The starting design was a 92-residue helical minibinder, modelled with its first two helices lying across a largely nonpolar face of its target, the F subunit of a vacuolar H+-transporting two-sector ATPase from Gammaproteobacteria.

Target sequence: MSIPHYIGDADTAAALRLAGVQVYVPGEDEDAEALFQQRLAETDFLLLGTAFARRLPPQTLKAALQAGQPLVAVIPDVLGREDFIGESVRLRRELGWGSTT

Starting binder sequence: MERFSPEEKETLRRIYFIVLESLLELVYRMKNSGNAAQLVYLVEQILELSRRLRDPAKKYGGDDGDDEFDYLLERIEEAAEEIFRKAAEAAA

All structures and effects described here were computed, with each verdict resting on a predicted interface and none on an experiment.

On the binder's first helix, Leu12, Ile15, Tyr16 and Val19 met the target helix spanning Asp11 to Ala19, while Leu23, Leu26 and Met30 reached the target's strand residues Phe45 and Leu71. The second helix covered the same strand patch with Leu42, Gln45, Ile46 and Leu49, and its Tyr41 formed a hydrogen bond to the target's Asp44. Each trial made substitutions in the template, meaning the best binder up to that point.

The first trial changed tyrosine 60 to valine on the second helix, where the ring had rested against the target's Leu18. The predicted effect was neutral, and the template was retained. Valine made no lasting contact, which suggested that this peripheral packing contributed little.

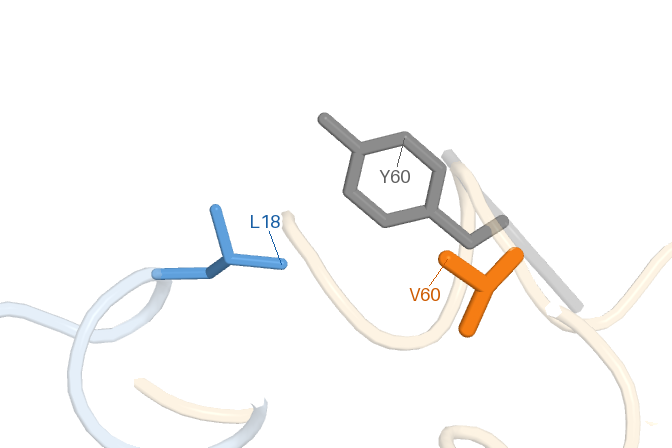
Tyrosine 60 to valine beside target Leu18, with the old side chain in gray, the new one in orange and the target in blue. Only one of the repeated predictions is pictured each time, with dashes for its possible hydrogen bonds; some don't hold up in repeat predictions, and the text doesn't count them.

The second trial combined leucine 26 to isoleucine, arginine 29 to lysine and glutamine 38 to glutamate. Only Leu26 had a consistent partner, the target's Leu71. The set was expected to reduce affinity and was dropped. Ile26 merely grazed the target's Ala73, and binder Leu42 also lost its hold on Leu71. Poorer coverage of that leucine was a plausible cause, although the substitutions were not tested separately.

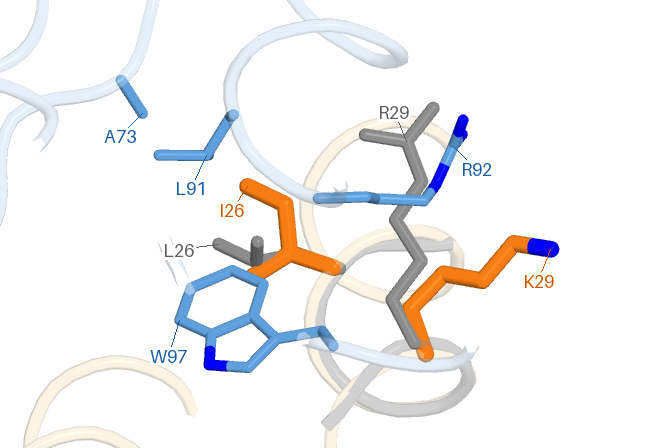
Leucine 26 to isoleucine and arginine 29 to lysine near target Ala73, Leu91, Arg92 and Trp97, with the old binder overlaid on the new pose.

Next came leucine 26 to methionine, glutamine 38 to phenylalanine and isoleucine 46 to alanine. Leu26 and Ile46 had both touched the target's Leu71, and Ile46 also its Phe45, while Gln38 sat unengaged in a loop. The result was computed to be strongly unfavorable. The binder could no longer be placed reliably, so no new contacts could be read. Disturbing the strand patch from both helices at once may have been responsible.

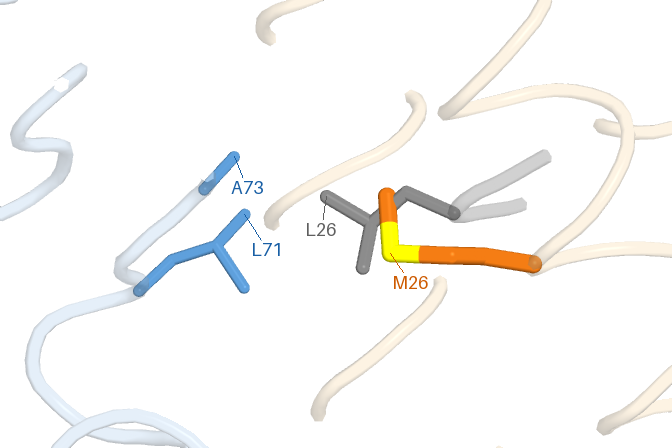
Leucine 26 to methionine near target Leu71 and Ala73, with the variant superimposed on the template's pose.

The fourth trial changed isoleucine 15 to valine, leucine 23 to glutamate and leucine 49 to lysine. Ile15 had nestled among the target's Asp11, Thr12, Ala15 and Val78, Leu23 against its Phe45, and Leu49 against its Pro4, Phe45 and Leu47. The predicted effect was strongly negative, and no dependable arrangement of the complex emerged. Charged groups are costly to remove from water, so placing two against a nonpolar surface was the likely problem, though the shorter valine could have contributed.

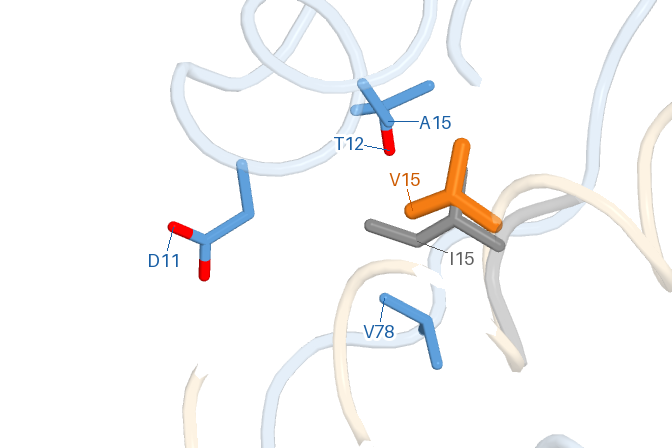
Isoleucine 15 to valine among target Asp11, Thr12, Ala15 and Val78, with the variant placed in the template's pose.

Serine 22 to glutamine, on the first helix, replaced a residue that had only brushed the target's Val74, Ile75 and Pro76. Expected affinity stayed about the same, and the substitution was not kept. The longer side chain lay against Ile75 and Pro76, but binder Leu49 lost the target's Pro4, perhaps offsetting the gain.

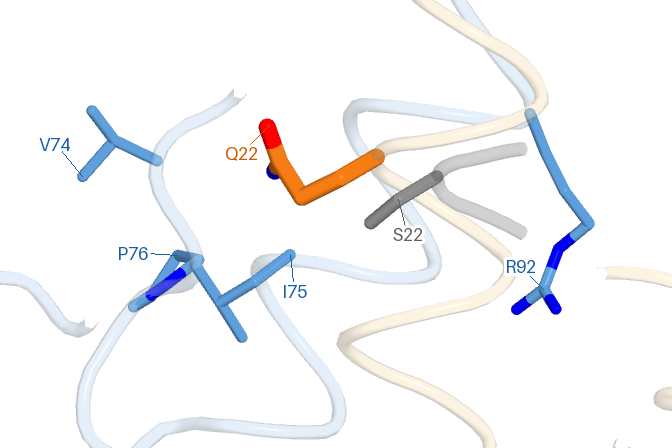
Serine 22 to glutamine with target Val74, Ile75, Pro76 and Arg92.

The sixth trial joined arginine 29 to threonine, isoleucine 46 to valine and leucine 49 to arginine. Arg29 had no regular partner, whereas Ile46 and Leu49 had flanked the target's Phe45. This combination was expected to reduce affinity greatly, and the starting design remained the template. The modelled placement was too uncertain to interpret. A positive charge at position 49 had again accompanied a large loss, suggesting a need for a nonpolar residue without isolating it.

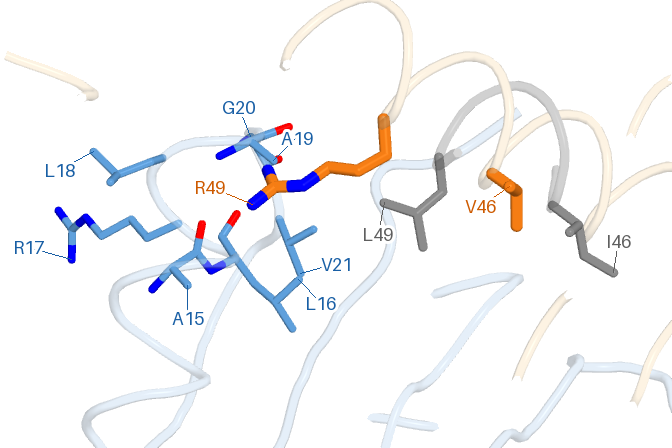
Leucine 49 to arginine and isoleucine 46 to valine with target Ala15 through Val21, the variant being overlaid on the template's pose.

Arginine 52 to leucine altered a second-helix residue at the fringe of the target's Ala19 and Gly20. It was computed to be neutral and was set aside. Leucine settled against Ala19, but binder Leu49 parted from the target's Pro4 and binder Pro56 from its Leu18, so packing seemed to have been merely redistributed.

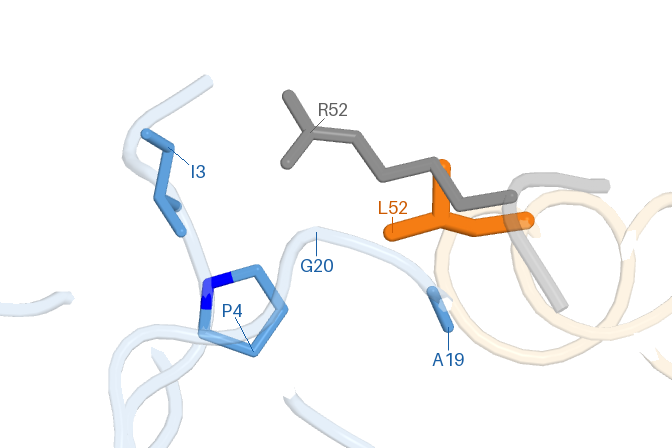
Arginine 52 to leucine near target Ile3, Pro4, Ala19 and Gly20.

The eighth trial changed glutamine 45 to leucine in the middle of the second helix, where the glutamine had leaned on the target's Phe45. The predicted effect was positive, and this variant became the template. Leucine kept that contact and added the target's Met1 and Asp44, although binder Pro56 lost the target's Leu18. A hydrocarbon side chain probably suited the aromatic ring and neighboring methionine better than an amide, which gives up hydrogen bonds to water when buried.

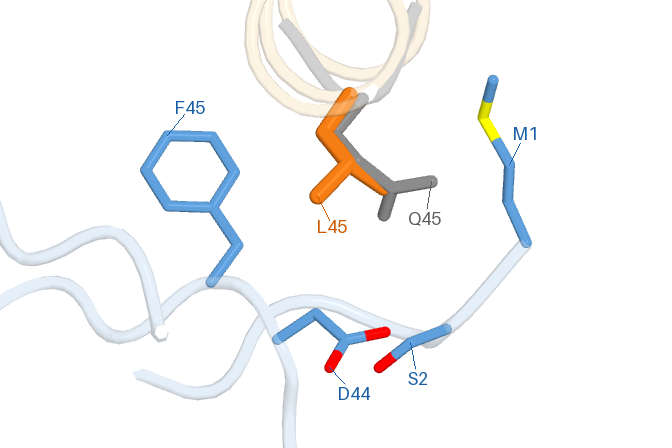
Glutamine 45 to leucine with target Met1, Ser2, Asp44 and Phe45.

Arginine 52 to lysine returned to the residue skirting the target's Ala19 and Gly20. No appreciable change in affinity was predicted, and arginine stayed. Lysine only skimmed Ala19, consistent with an exchange of one flexible, loosely engaged cation for another.

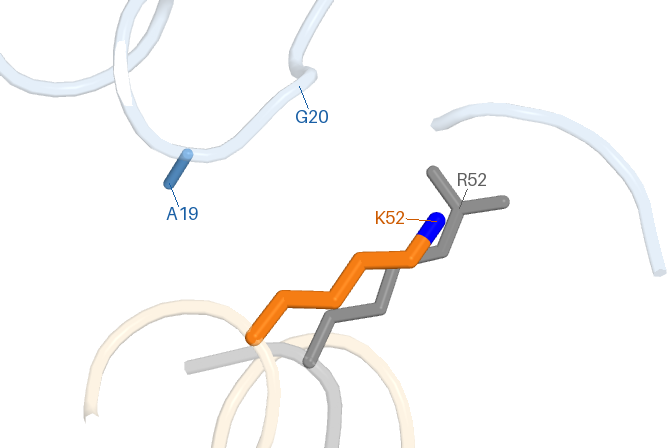
Arginine 52 to lysine beside target Ala19 and Gly20.

The tenth trial paired leucine 42 to asparagine with arginine 52 to methionine. In the template, Leu42 lay against the target's Gln69 and Leu71, and Arg52 still made only glancing contact. The pair was computed to be favorable, and both were carried forward. Asn42 formed a hydrogen bond to the backbone of the target's Gly68 while staying against Leu71, and Met52 met the target's Pro4 and Gly20. An amide plausibly suited the exposed loop backbone, and methionine the nonpolar proline, but neither could be credited alone.

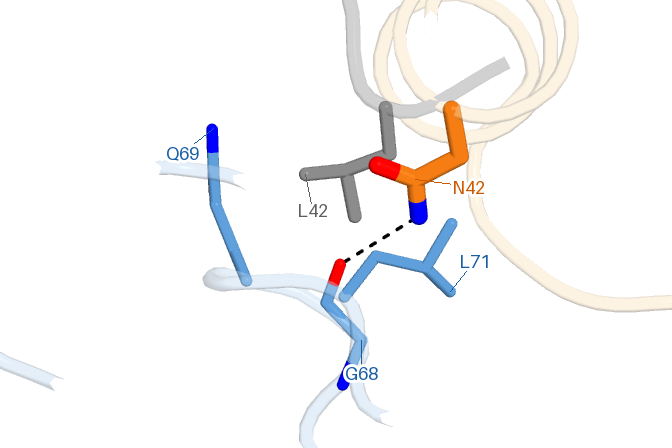
Leucine 42 to asparagine with target Gly68, Gln69 and Leu71.

Serine 22 to valine was then tried with glutamate 78 to arginine. Ser22 had lightly touched the target's Ile75 and Pro76, while Glu78, on the third helix, had no steady partner. The predicted effect was negligible, and neither was kept. Val22 rested on Ile75 and binder Gln38 bonded to the target's Gly68 backbone, but binder Ile18 and Val19 lost the target's Phe84 and Leu16, respectively. As with glutamine, enlarging position 22 appeared to trade contacts.

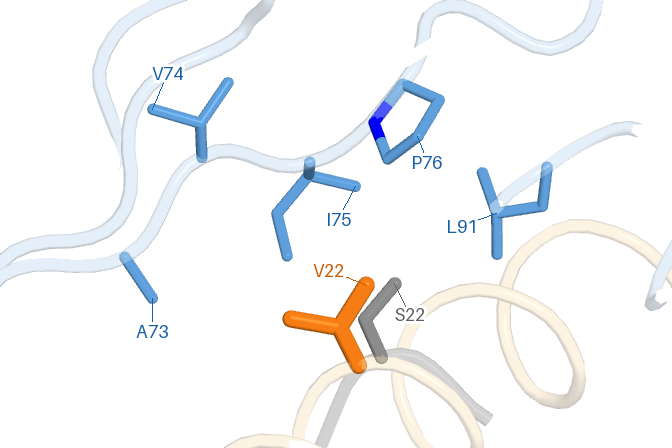
Serine 22 to valine near target Ala73, Val74, Ile75, Pro76 and Leu91.

The twelfth trial changed tyrosine 41 to glutamate, leucine 45 to methionine and isoleucine 46 to alanine. Tyr41 had bonded to the target's Asp44, Leu45 had covered its Met1, Asp44 and Phe45, and Ile46 its Phae45 and Leu71. The set was computed to be neutral, leaving the template in place. Glu41 disengaged and Ala46 scarcely reached Phe45, but Met45 spanned Asp44, Phe45 and Leu71. Binder Leu26 gained the target's Phe45 and Ala73, and binder Leu24 its Leu95, while binder Leu49 lost its Pro4. Such repacking may have compensated, and it showed that alanine at 46 need not always bring the large loss of the third trial.

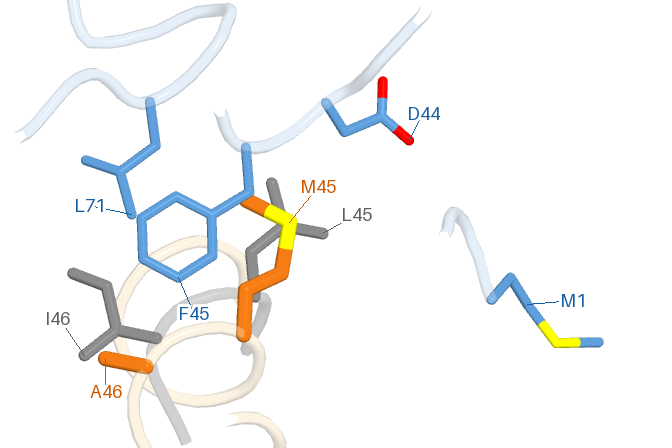
Leucine 45 to methionine and isoleucine 46 to alanine with target Met1, Asp44, Phe45 and Leu71.

Glutamine 38 to arginine came next, together with aspartate 55 to alanine and proline 56 to alanine. Gln38 had hovered by the target's Ala67, Gly68 and Gln69, Asp55 had no persistent contact, and Pro56 had touched the target's Leu18 and Ala19. The combination was expected to enhance affinity and became the template. Arg38 formed a salt bridge with the target's Asp44 and lay along its Gln69, while Ala56 kept only Ala19. Binder Ile18, Val19 and Met52 lost the target's Phe84, Leu16 and Pro4, respectively. The new charge pair was an attractive explanation, but replacing a proline could also have steadied the second helix.

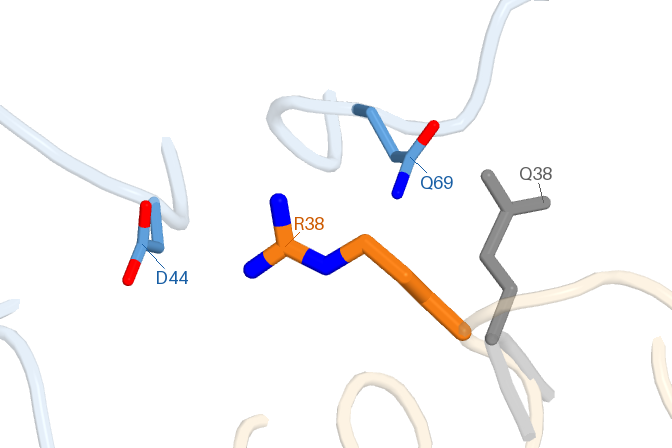
Glutamine 38 to arginine near target Asp44 and Gln69, with the old binder overlaid on the new pose.

The fourteenth trial combined isoleucine 18 to threonine with tyrosine 41 to histidine. Ile18 had touched the target's Pro76 and Val78, and Tyr41 its Met1 and Asp44. Predicted affinity was essentially unchanged, so the template stood. Thr18 retained Pro76 and His41 preserved the hydrogen bond to Asp44, suggesting that the packing given up was of modest value.

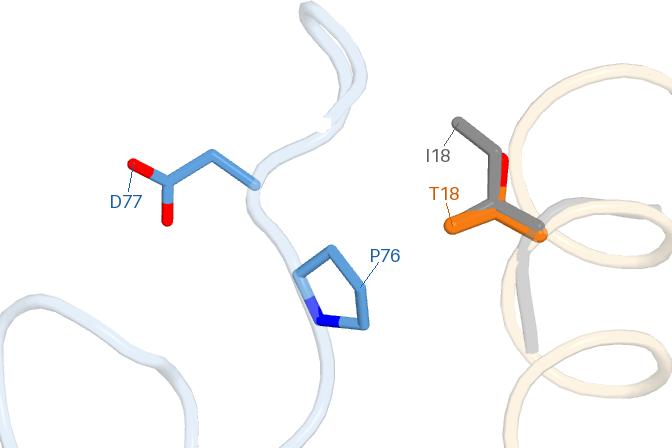
Isoleucine 18 to threonine near target Pro76 and Asp77, with the old binder superimposed on the new pose.

Serine 50 to glycine removed a second-helix side chain that had no stable contact with the target. The predicted effect was neutral, and serine was retained. Glycine made no lasting contact either, and its usual tendency to loosen helices was not evident in the outcome.

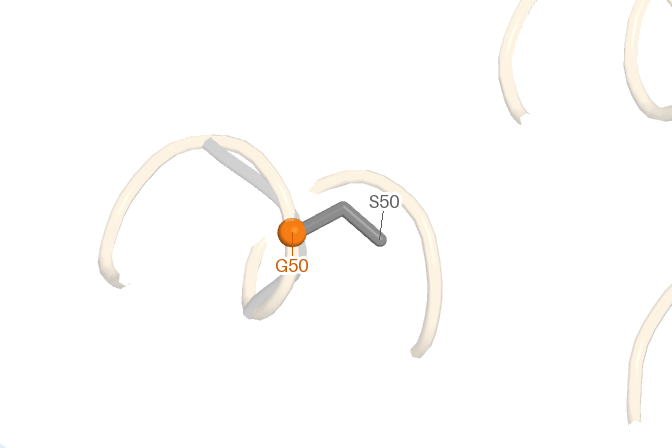
Serine 50 to glycine, with no target residue near enough to be shown.

Asparagine 35 to aspartate, in a loop, and lysine 86 to glutamate, on the third helix, likewise involved residues without regular partners. They were computed to make little difference and were not adopted. Neither carboxylate engaged the target, so the added negative charge was presumably too remote to matter.

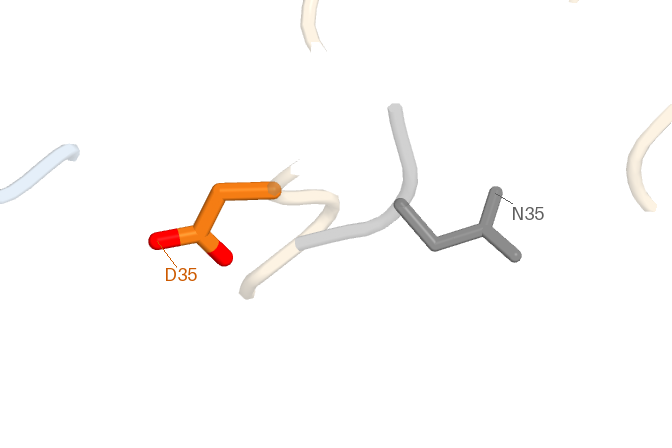
Asparagine 35 to aspartate, with the old binder overlaid on the new pose and no target residue within range.

The seventeenth trial changed leucine 12 to isoleucine, valine 40 to alanine and glutamate 44 to alanine. Leu12 had rested on the target's Ala15 and Leu18, Val40 had been unengaged, and Glu44 had grazed the target's Met1. Expected affinity held level, and the template was kept. Ile12 only brushed Leu18, while binder Tyr16 gained the target's Ala19 and Ala44 took over from binder Tyr41 against Met1. These small shifts may have cancelled.

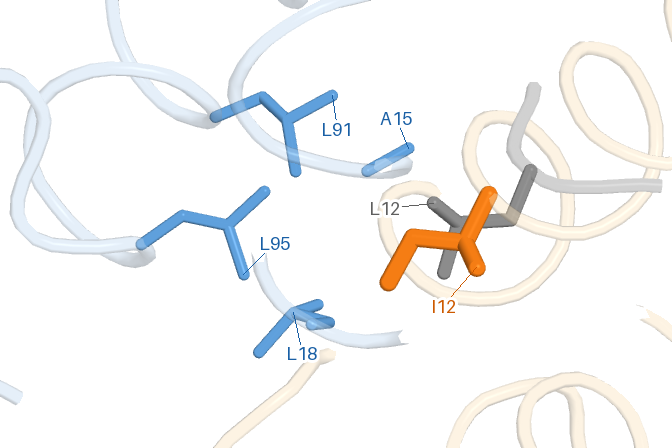
Leucine 12 to isoleucine with target Ala15, Leu18, Leu91 and Leu95.

Another trial brought together phenylalanine 17 to arginine, glutamate 44 to alanine and glutamate 78 to arginine. Of these, only Glu44 had even a faint contact, with the target's Met1. The computed effect was neutral, and none was carried forward. Both arginines stayed unengaged and Ala44 hardly reached Met1. Binder Arg38 gained a hydrogen bond to the target's Gln69 as binder Tyr41 lost Met1, apparently an even exchange.

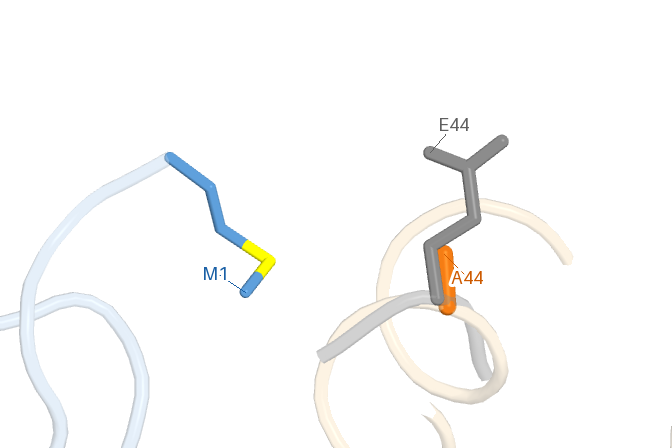
Glutamate 44 to alanine beside target Met1.

The best design overall was the template established in the thirteenth trial, and its predicted interface was confident and far more favorable than the starting one. It carried glutamine 38 to arginine, leucine 42 to asparagine, glutamine 45 to leucine, arginine 52 to methionine, aspartate 55 to alanine and proline 56 to alanine.

Final binder sequence: MERFSPEEKETLRRIYFIVLESLLELVYRMKNSGNAARLVYNVELILELSRMLRAAAKKYGGDDGDDEFDYLLERIEEAAEEIFRKAAEAAA

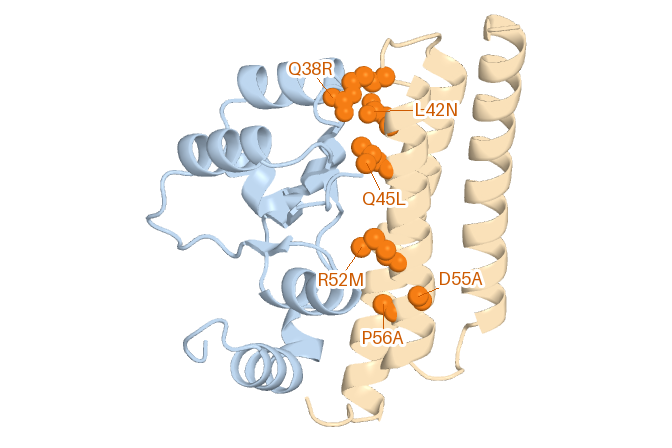
The whole final complex, with the target in pale blue, the binder in pale orange and side chains that differ from the start as orange spheres.

Taken together, the predictions favored nonpolar coverage of the target's Phe45, Leu47 and Leu71, supplied by binder Leu26, Leu45, Ile46 and Leu49. Leucine at 45 was the only gain traced to a single substitution. At the rim, the favored design offered matched polar partners: arginine at 38 and a hydrogen-bond donor at 41 for the target's Asp44, and asparagine at 42 for its Gly68 backbone. Methionine at 52 and alanine at 56 lay over the target's Gly20 and Ala19, while binder Leu12, Ile15 and Tyr16 held the target helix around Ala15. Positions 12, 18, 22, 41 and 60 tolerated the replacements tried without benefiting from them. The predictions argued against charges at binder positions 23 and 49 and against replacing Leu26, although each of these cautions came from substitutions made in combination.